# A minibinder against a sigma-70 factor

The target was an RNA polymerase sigma-70 factor from Actinomycetota, possibly a single domain of the protein. Its site combined a hydrophobic patch of helix and strand residues with an arginine and several proline-rich loops.

Target sequence: MSTRTTDEQVFRELADTYRHELHLHCYRILGSFTDAEDAVQETLLAAWRGLDGFEGCSSLRTWLCRIATNRCLNAQRDAGRRRPPEPVPPFDPPEPSLRGEMTWLQPYPDELLERVADSEPGPEARYGTREAIELAFITGLQLLPPRQAAALVLRDVLCFPADEVASMLGTTETAIKGILQRARASLDKHRDGAAHRPSPQERELTRRFADAFTAADLDGVLSLLTDDAWLAMPPAPHEYHGLAAIAGFLRVTMAIPVERFTVTPTRANNQPAFRCRHGETSAGLMVLTLDGDRIRAITRFLHQK

Starting minibinder, 69 residues: SDYVVEARIRREGGKIHIRIRITDLDTGEVEIIRITLDDSLLRSVYPIILWTLDNRGVPPDNITIIYEN

Predicted starting complex, target first:
């Protein structure tokens, strides 16, 4: 037996140290928990195969992030973005509806943030780790060109030096500065309209929501929403903006009886959430975006575990 | 678990009628769900179906949508 089998085991242990950090990085770029899992697996396999070529000019963390970043960018180019099929009715065209574009969006459970190594950049990071996983941040990244999103995460969340970011992305430091300026402006503008603003009464607000929702108390749910609230349900591309649209949708769905449906409080994307179940089977995950003492958005991720 | 879902949609008298038939392939059990919508909710038919299936833990992998006249 060669020493490579023992080196294989040592590498796997070291790589597993970075697995959760790499997964979060891939999740920010891809917006999809399961696509990020695939990207991490491919990253670690590629890194093992290329280990003899690792020159030590950079840290193992930097090298792994470079591989992961490029795997994510390739995955976005090669796979395209999936949409669930939407049947076209054989009668007159429907009214215009507001459609979300991000059918691939998946939640990131907060419990997995605890597994990220405490190598967080200091207060000089433009965006904190928890801030940079909120839904408005993740959706803002998905609206950027993929290379711009990657550059922003590497520089402004992970604090890689601009020359390293340029090297990872195969461009110049001057180009990175321009990319970052545009990406920051676009992201910050998107977040202004959609950001989560936590409340000291978060526990009470989420309790009232859960009680009203499970009791099919539509007025109770609506009373907790801001006037400009919206409802989204990835992977379905439909969004309902404003109390009247939300009420129209929920009036129908909440009137349909269902046995053994339960909600359990949890957290995802640094926001309050509920795990929905039908008996023992997952029935989605619902994430709330707060605006102080009111709910600004309900995002139900359909068919999530 | 494996499911087959058939949703039949009929538009009549300013209303939309949805009949969802969920068959559990492991047990053979069948559930029928009937939903009536105002015609103004035509664009909501598909997400209503998905939400309804999710509440029952049923993924949309084997769904057939049939529009009837």
């Amino acid at each position: 037996m060669s020493t490579r089998t023992t080196d294989e085991q040592v590498f796997r242990e070291l790589a597993d140290t970075y697995r959760h950090e790499l997964h979060l990085h891939c999740y920010r770029i891809l917006g999809s928990f399961t696509d990020a899992e695939d990207a991490v697996q491919e990253t670690l396999l590629a890194a093992w195969r290329g280990l003899d070529g690792f020159e030590g000019c950079s840290s193992l963390r930097t090298w792994l992030c470079r591989i992961a970043t490029n795997r994510c960018l390739n995955a976005q180019r090669d796979a395209g973005r999936r949409r669930p099929p939407e049947p076209v009715p054989p009668f007159d065209p429907p009214e215009p509806s507001l459609r979300g574009e991000m059918t691939w969006l998946q939640p990131y459970p907060d419990e997995l943030l605890e597994r990220v190594a405490d190598s967080e950049p200091g207060p000089e990071a433009r965006y904190g780790t928890r801030e940079a996983i909120e839904l408005a941040f993740i959706t803002g990244l998905q609206l950027l060109p993929p290379r711009q999103a990657a550059a922003l995460v590497l520089r402004d969340v992970l604090c890689f030096p601009a020359d390293e970011v340029a090297s990872m992305l195969g461009t110049t430091e001057t180009a990175i500065k321009g990319i970052l300026q545009r990406a920051r402006a676009s992201l910050d503008k998107h977040r202004d309209g959609a950001a989560h603003r936590p409340s000291p009464q978060e526990r009470e607000l989420t309790r009232r929501f859960a009680d009203a929702f499970t009791a099919a108390d539509l007025d109770g749910v609506l009373s907790l929403l801001t006037d400009d609230a919206w409802l989204a349900m990835p992977p379905a591309p439909h969004e309902y903006h404003g109390l009247a649209a939300i009420a129209g949708f929920l009036r129908v769905t909440m009137a349909i009886p269902v046995e053994r449906f339960t909600v359990t409080p949890t957290r995802a994307n640094n926001q309050p959430a509920f795990r929905c179940r039908h008996g023992e089977t997952s029935a989605g995950l619902m994430v709330l975006t707060l605006d102080g003492d009111r709910i600004r958005a309900i995002t139900r991720f359909l068919h999530q575990k | 678990s494996d499911y087959v879902v058939e949703a039949r949609i009929r538009r009549e008298g300013g209303k939309i009628h949805i009949r969802i038939r969920i068959t559990d392939l492991d047990t053979g059990e069948v559930e029928i769900i009937r939903i009536t919508l105002d015609d103004s909710l035509l664009r909501s038919v598909y997400p209503i179906i998905l939400w309804t299936l999710d509440n029952r833990g049923v993924p949309p992998d084997n769904i057939t949508i049939i529009y009837e006249n």

All structures and outcomes were computed rather than measured, with each change judged by how a predictive model scored the interface.

In the starting design, the binder's helix laid Pro47, Ile48 and Trp51 against the patch around target Phe249. Further along, binder Asp54 and Asn55 met target Arg300, while the binder's strands touched the margins of the site.

## The helix and the hydrophobic patch

The first mutant, Pro47→Asn/Gly57→Lys, ranked far worse than the starting design. Binder Pro47 had rested against target His238 and Phe249, whereas Gly57, in the loop after the helix, had only grazed the target near Thr281. The mutant could not be placed with confidence, and neither substitution could be singled out.

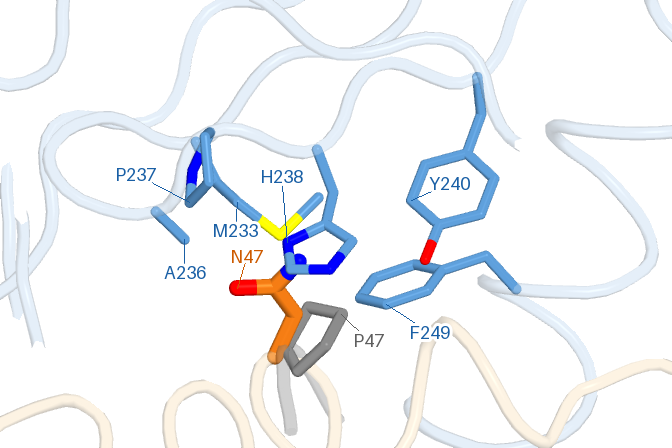
Pro47→Asn overlaid on the earlier pose near target His238, Tyr240 and Phe249, with the old side chain gray, the new one orange and target residues blue. The close-ups each come from a single predicted structure, whose polar contacts are dashed; the text goes by what most predictions agree on, which may be fewer bonds.

Ile48→Val, in the helix, left predicted binding about unchanged, and the starting design was kept. Valine reached the same target residues as isoleucine, namely Phe249, Val252 and Thr253. A slightly smaller branched hydrophobe apparently covered this surface adequately.

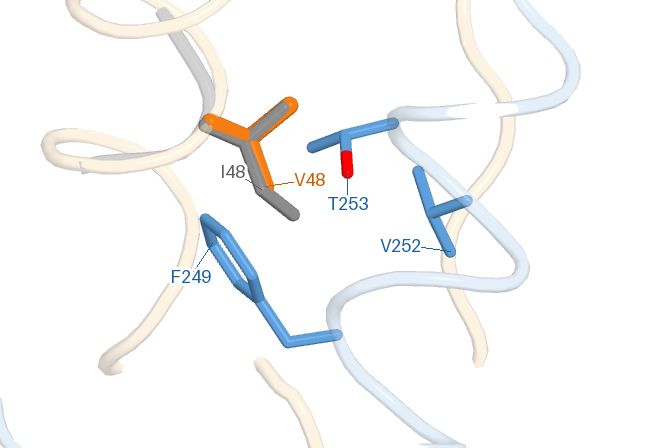
Ile48→Val beside target Phe249, Val252 and Thr253.

Ser40→Pro/Pro47→Arg was far inferior by the score. Binder Ser40, in a loop, had made no steady target contact, and the mutant had no reliable pose. Arginine may have been too long and too charged for the space by target His238 and Phe249, although the new proline could also have distorted the loop.

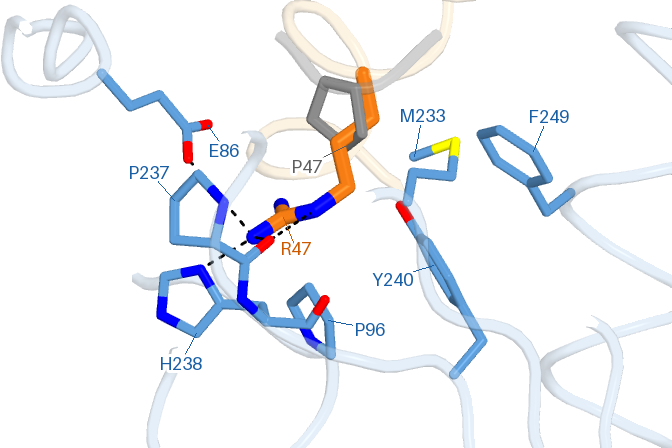
Pro47→Arg among target Met233, His238, Tyr240 and Phe249.

Asn55→Phe, near the end of the helix, was predicted to diminish binding greatly. The asparagine had leaned on target Phe261 while hydrogen-bonding to target Arg300. A phenylalanine side chain cannot make that bond, but without a trustworthy pose the cause remained uncertain.

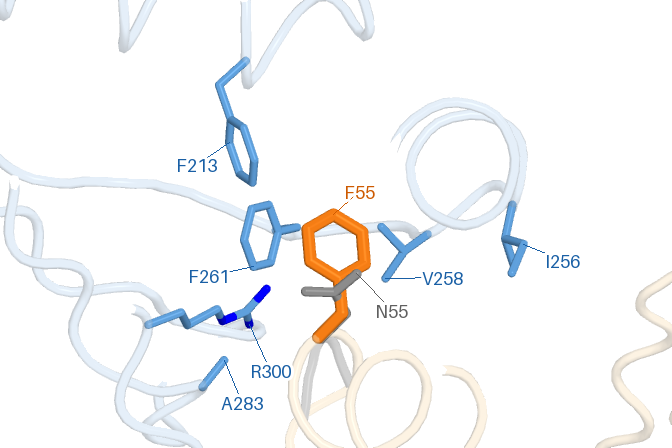
Asn55→Phe overlaid on the earlier pose near target Phe213, Phe261 and Arg300.

The helix mutant Pro47→Glu/Leu50→Gln ranked far worse. The original side chains had covered target His238, Phe249 and Leu302, and no convincing arrangement emerged for their replacements. Burying polar groups against this largely nonpolar surface was plausibly costly, though the two effects could not be separated.

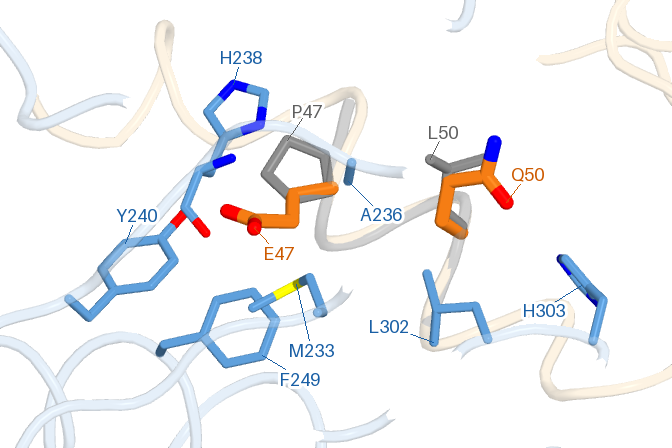
Pro47→Glu/Leu50→Gln overlaid on the earlier pose near target His238, Phe249 and Leu302.

## The third strand and the helix near Arg300

With Leu37→Arg, in the binder's third strand, predicted binding fell sharply. Leucine had made a hydrophobic contact with target Val252, and the mutant's placement was uncertain. Arginine probably suited that contact poorly, and nearby target Arg251 may have added charge repulsion.

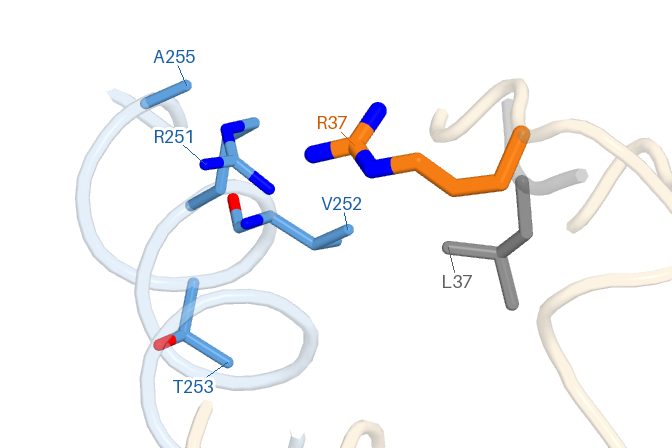
Leu37→Arg overlaid on the earlier pose near target Arg251, Val252 and Thr253.

Trp51→Glu/Asn55→Asp ranked far below the starting design. From the middle of the helix, Trp51 had spanned target Phe213, Leu231, Met233, Phe249, Leu250, Thr253 and Arg300. No dependable pose remained. Trading a large buried ring for a carboxylate was a likely cause, but the added charge at binder position 55 could have contributed.

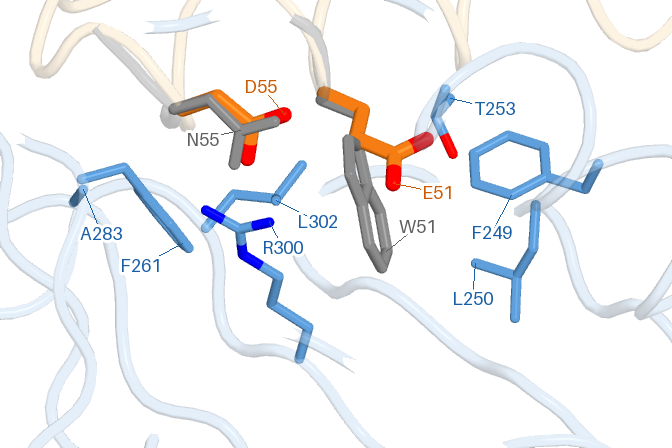
Trp51→Glu/Asn55→Asp overlaid on the earlier pose near target Phe249, Phe261 and Arg300.

Asp54→Thr/Asn55→Phe was inferior by the score, so the starting design remained the best design so far. Thr54 still touched target Leu302 but lacked the aspartate's salt bridge to Arg300 and hydrogen bond to the His303 backbone. Phe55 settled against target Phe213, Val258 and Phe261, with no bond to Arg300. The added hydrophobic contact apparently did not repay the lost polar bonds, although the pair fared less badly than Asn55→Phe alone.

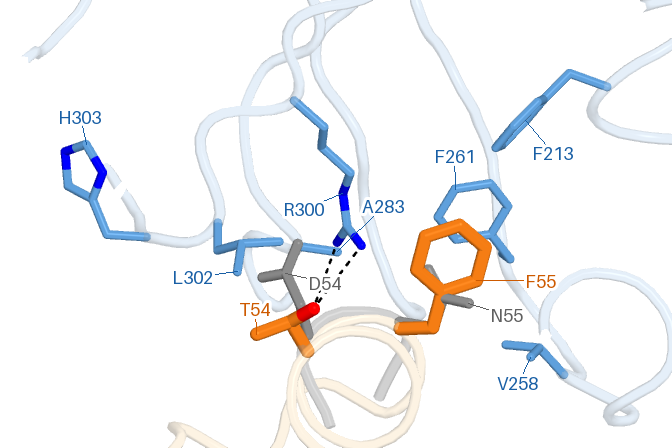
Asp54→Thr/Asn55→Phe with target Phe213, Val258, Phe261, Arg300 and Leu302.

## The fourth strand and the end of the helix

Ile65→Phe, in the fourth strand, was predicted to boost binding and was carried forward as the best design so far. Both side chains lay against target Pro87, and aromatic rings often stack well on proline, which may explain the gain. Elsewhere, binder Arg43 reached target Pro93 and binder Arg56 gained a backbone hydrogen bond to target His278, while binder Ser44 lost its packing against target Tyr240.

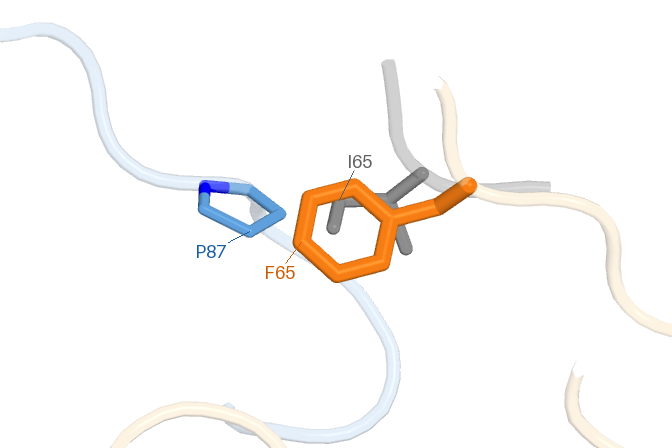
Ile65→Phe beside target Pro87.

On that background, Leu50→Gln/Asp54→Phe ranked worse. Gln50 left target Leu302 and only brushed Met233 and Ala236. Phe54 lay along target Arg300, Phe301 and Leu302 and made a backbone hydrogen bond to Arg300, but the salt bridge and the bonds to His303 were gone. Binder Pro47 also lost touch with target Phe249, suggesting a less snugly seated helix.

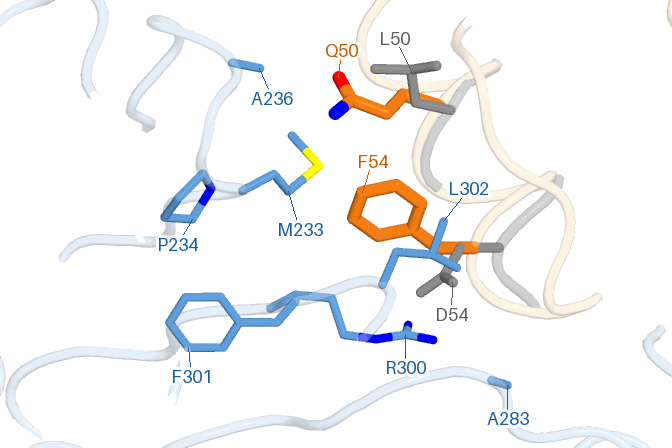
Leu50→Gln/Asp54→Phe with target Met233, Ala236, Arg300, Phe301 and Leu302.

Arg56→Met/Tyr67→Trp proved far inferior by the score. At the end of the helix, methionine kept the contact with target Val258 and the backbone bond to His278 but lost arginine's hydrogen bond to the Pro257 backbone. In the fourth strand, Trp67 met target Pro90 and Phe91, where tyrosine had met Pro89 and Pro90. The missing bond or the larger ring may have mattered, but these modest changes did not clearly explain so large a drop.

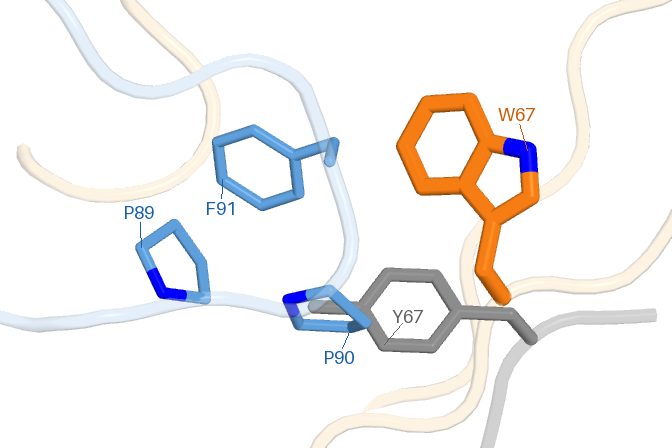
Tyr67→Trp beside target Pro89, Pro90 and Phe91.

## Along the helix and the following loop

Tyr46→Pro/Asp54→Ser ranked better, and both substitutions joined Phe65 in the best design so far. Early in the helix, Pro46 gave up tyrosine's contacts with target Glu86 and Pro87 and only skimmed His238. Ser54 hydrogen-bonded to target Arg300 and to the backbones of Ala283 and Leu302. The salt bridge was therefore dispensable in this setting, perhaps because a small hydroxyl fitted closely against the target backbone. Neither substitution was tested alone, so the credit belonged to the pair.

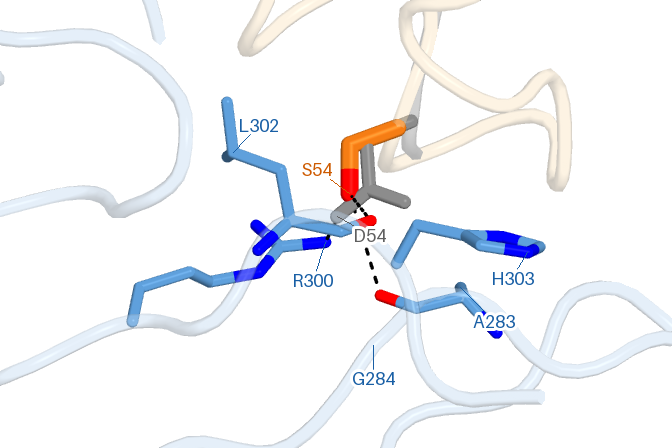
Asp54→Ser with target Ala283, Arg300 and Leu302.

Pro47→Ala ranked about level with the best design so far and was not kept. Alanine preserved the contacts with target His238 and Phe249. This suggested that a small nonpolar side chain sufficed, consistent with the poor results for asparagine, arginine and glutamate, though each of those had come with a second substitution.

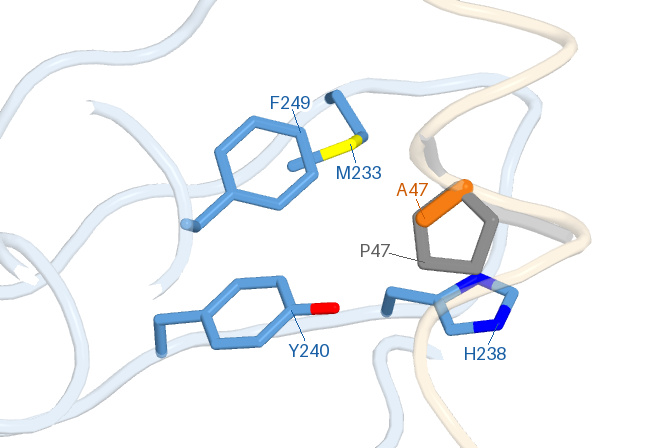
Pro47→Ala among target Met233, His238, Tyr240 and Phe249.

The loop substitution Asn62→Asp made no appreciable difference to the score and was not carried forward. Neither residue held a steady contact with the target, so the new charge probably stayed in solvent. A few hydrogen bonds rearranged around target Leu302 and His303 without evident benefit.

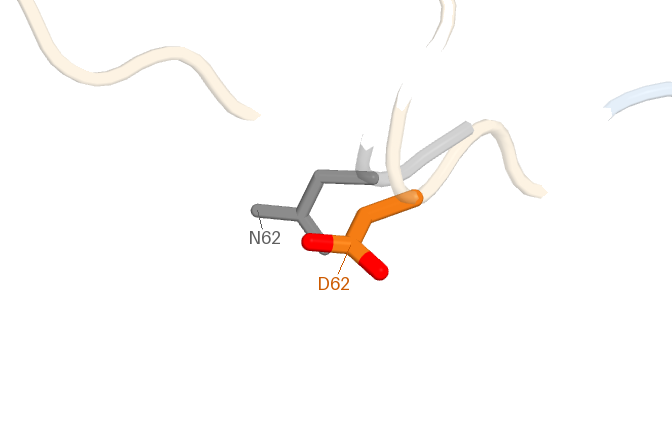
Asn62→Asp, with no target residue close enough to be drawn.

Leu50→His/Ser54→Pro was predicted to diminish binding severely. His50 pressed against target Ala236 and His238, where leucine had made only glancing contacts with Ala236 and Leu302. Pro54 lost all of serine's hydrogen bonds to the target and sat against His278 and Thr281 instead. The whole binder shifted, separating its Leu37 from target Val252 and its Asn55 from target Phe261. A proline this late in the helix may have disrupted it, though the histidine could also have driven the shift.

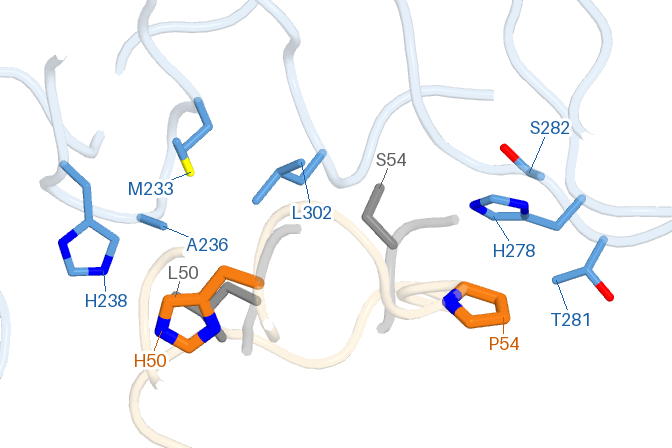
Leu50→His/Ser54→Pro with target Ala236, His238, His278 and Thr281.

## The whole interface

The best design overall carried Tyr46→Pro/Asp54→Ser/Ile65→Phe. It ranked far better than the starting design, and its interface was predicted with confidence.

Final sequence: SDYVVEARIRREGGKIHIRIRITDLDTGEVEIIRITLDDSLLRSVPPIILWTLSNRGVPPDNITFIYEN

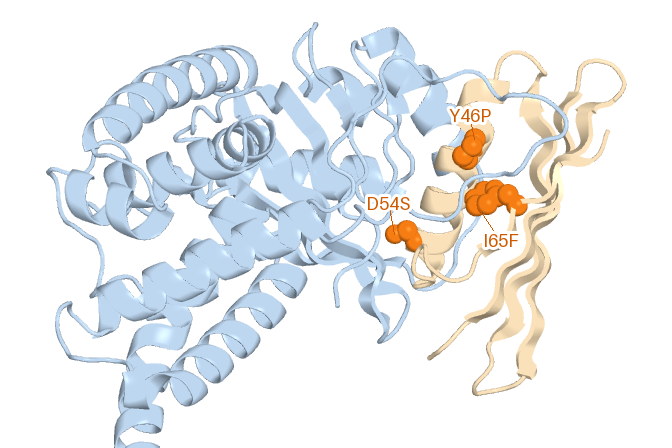
The final complex, with the target pale blue, the binder pale orange and the side chains that differ from the start as orange spheres.

The predictions favored a binder helix with a nonpolar face over target Phe249: a large aromatic Trp51, a small proline or alanine at 47, and isoleucine or valine at 48. Hydrophobic strand residues extended that face, with binder Ile35 on target Ile256 and binder Leu37 on target Val252. Binder Phe65, against target Pro87, was the only substitution to rank better on its own.

At the end of the helix, the predictions favored hydrogen-bonding side chains. Binder Ser54, introduced with Pro46, joined Asn55 in engaging target Arg300, while binder Arg56 reached the backbone of target Pro257. The clearest things to avoid in the binder were arginine at 37 and phenylalanine at 55. Paired substitutions also argued, less directly, against polar or charged residues at 47, 50 and 51, against threonine, phenylalanine or proline at 54, and against combining Met56 with Trp67.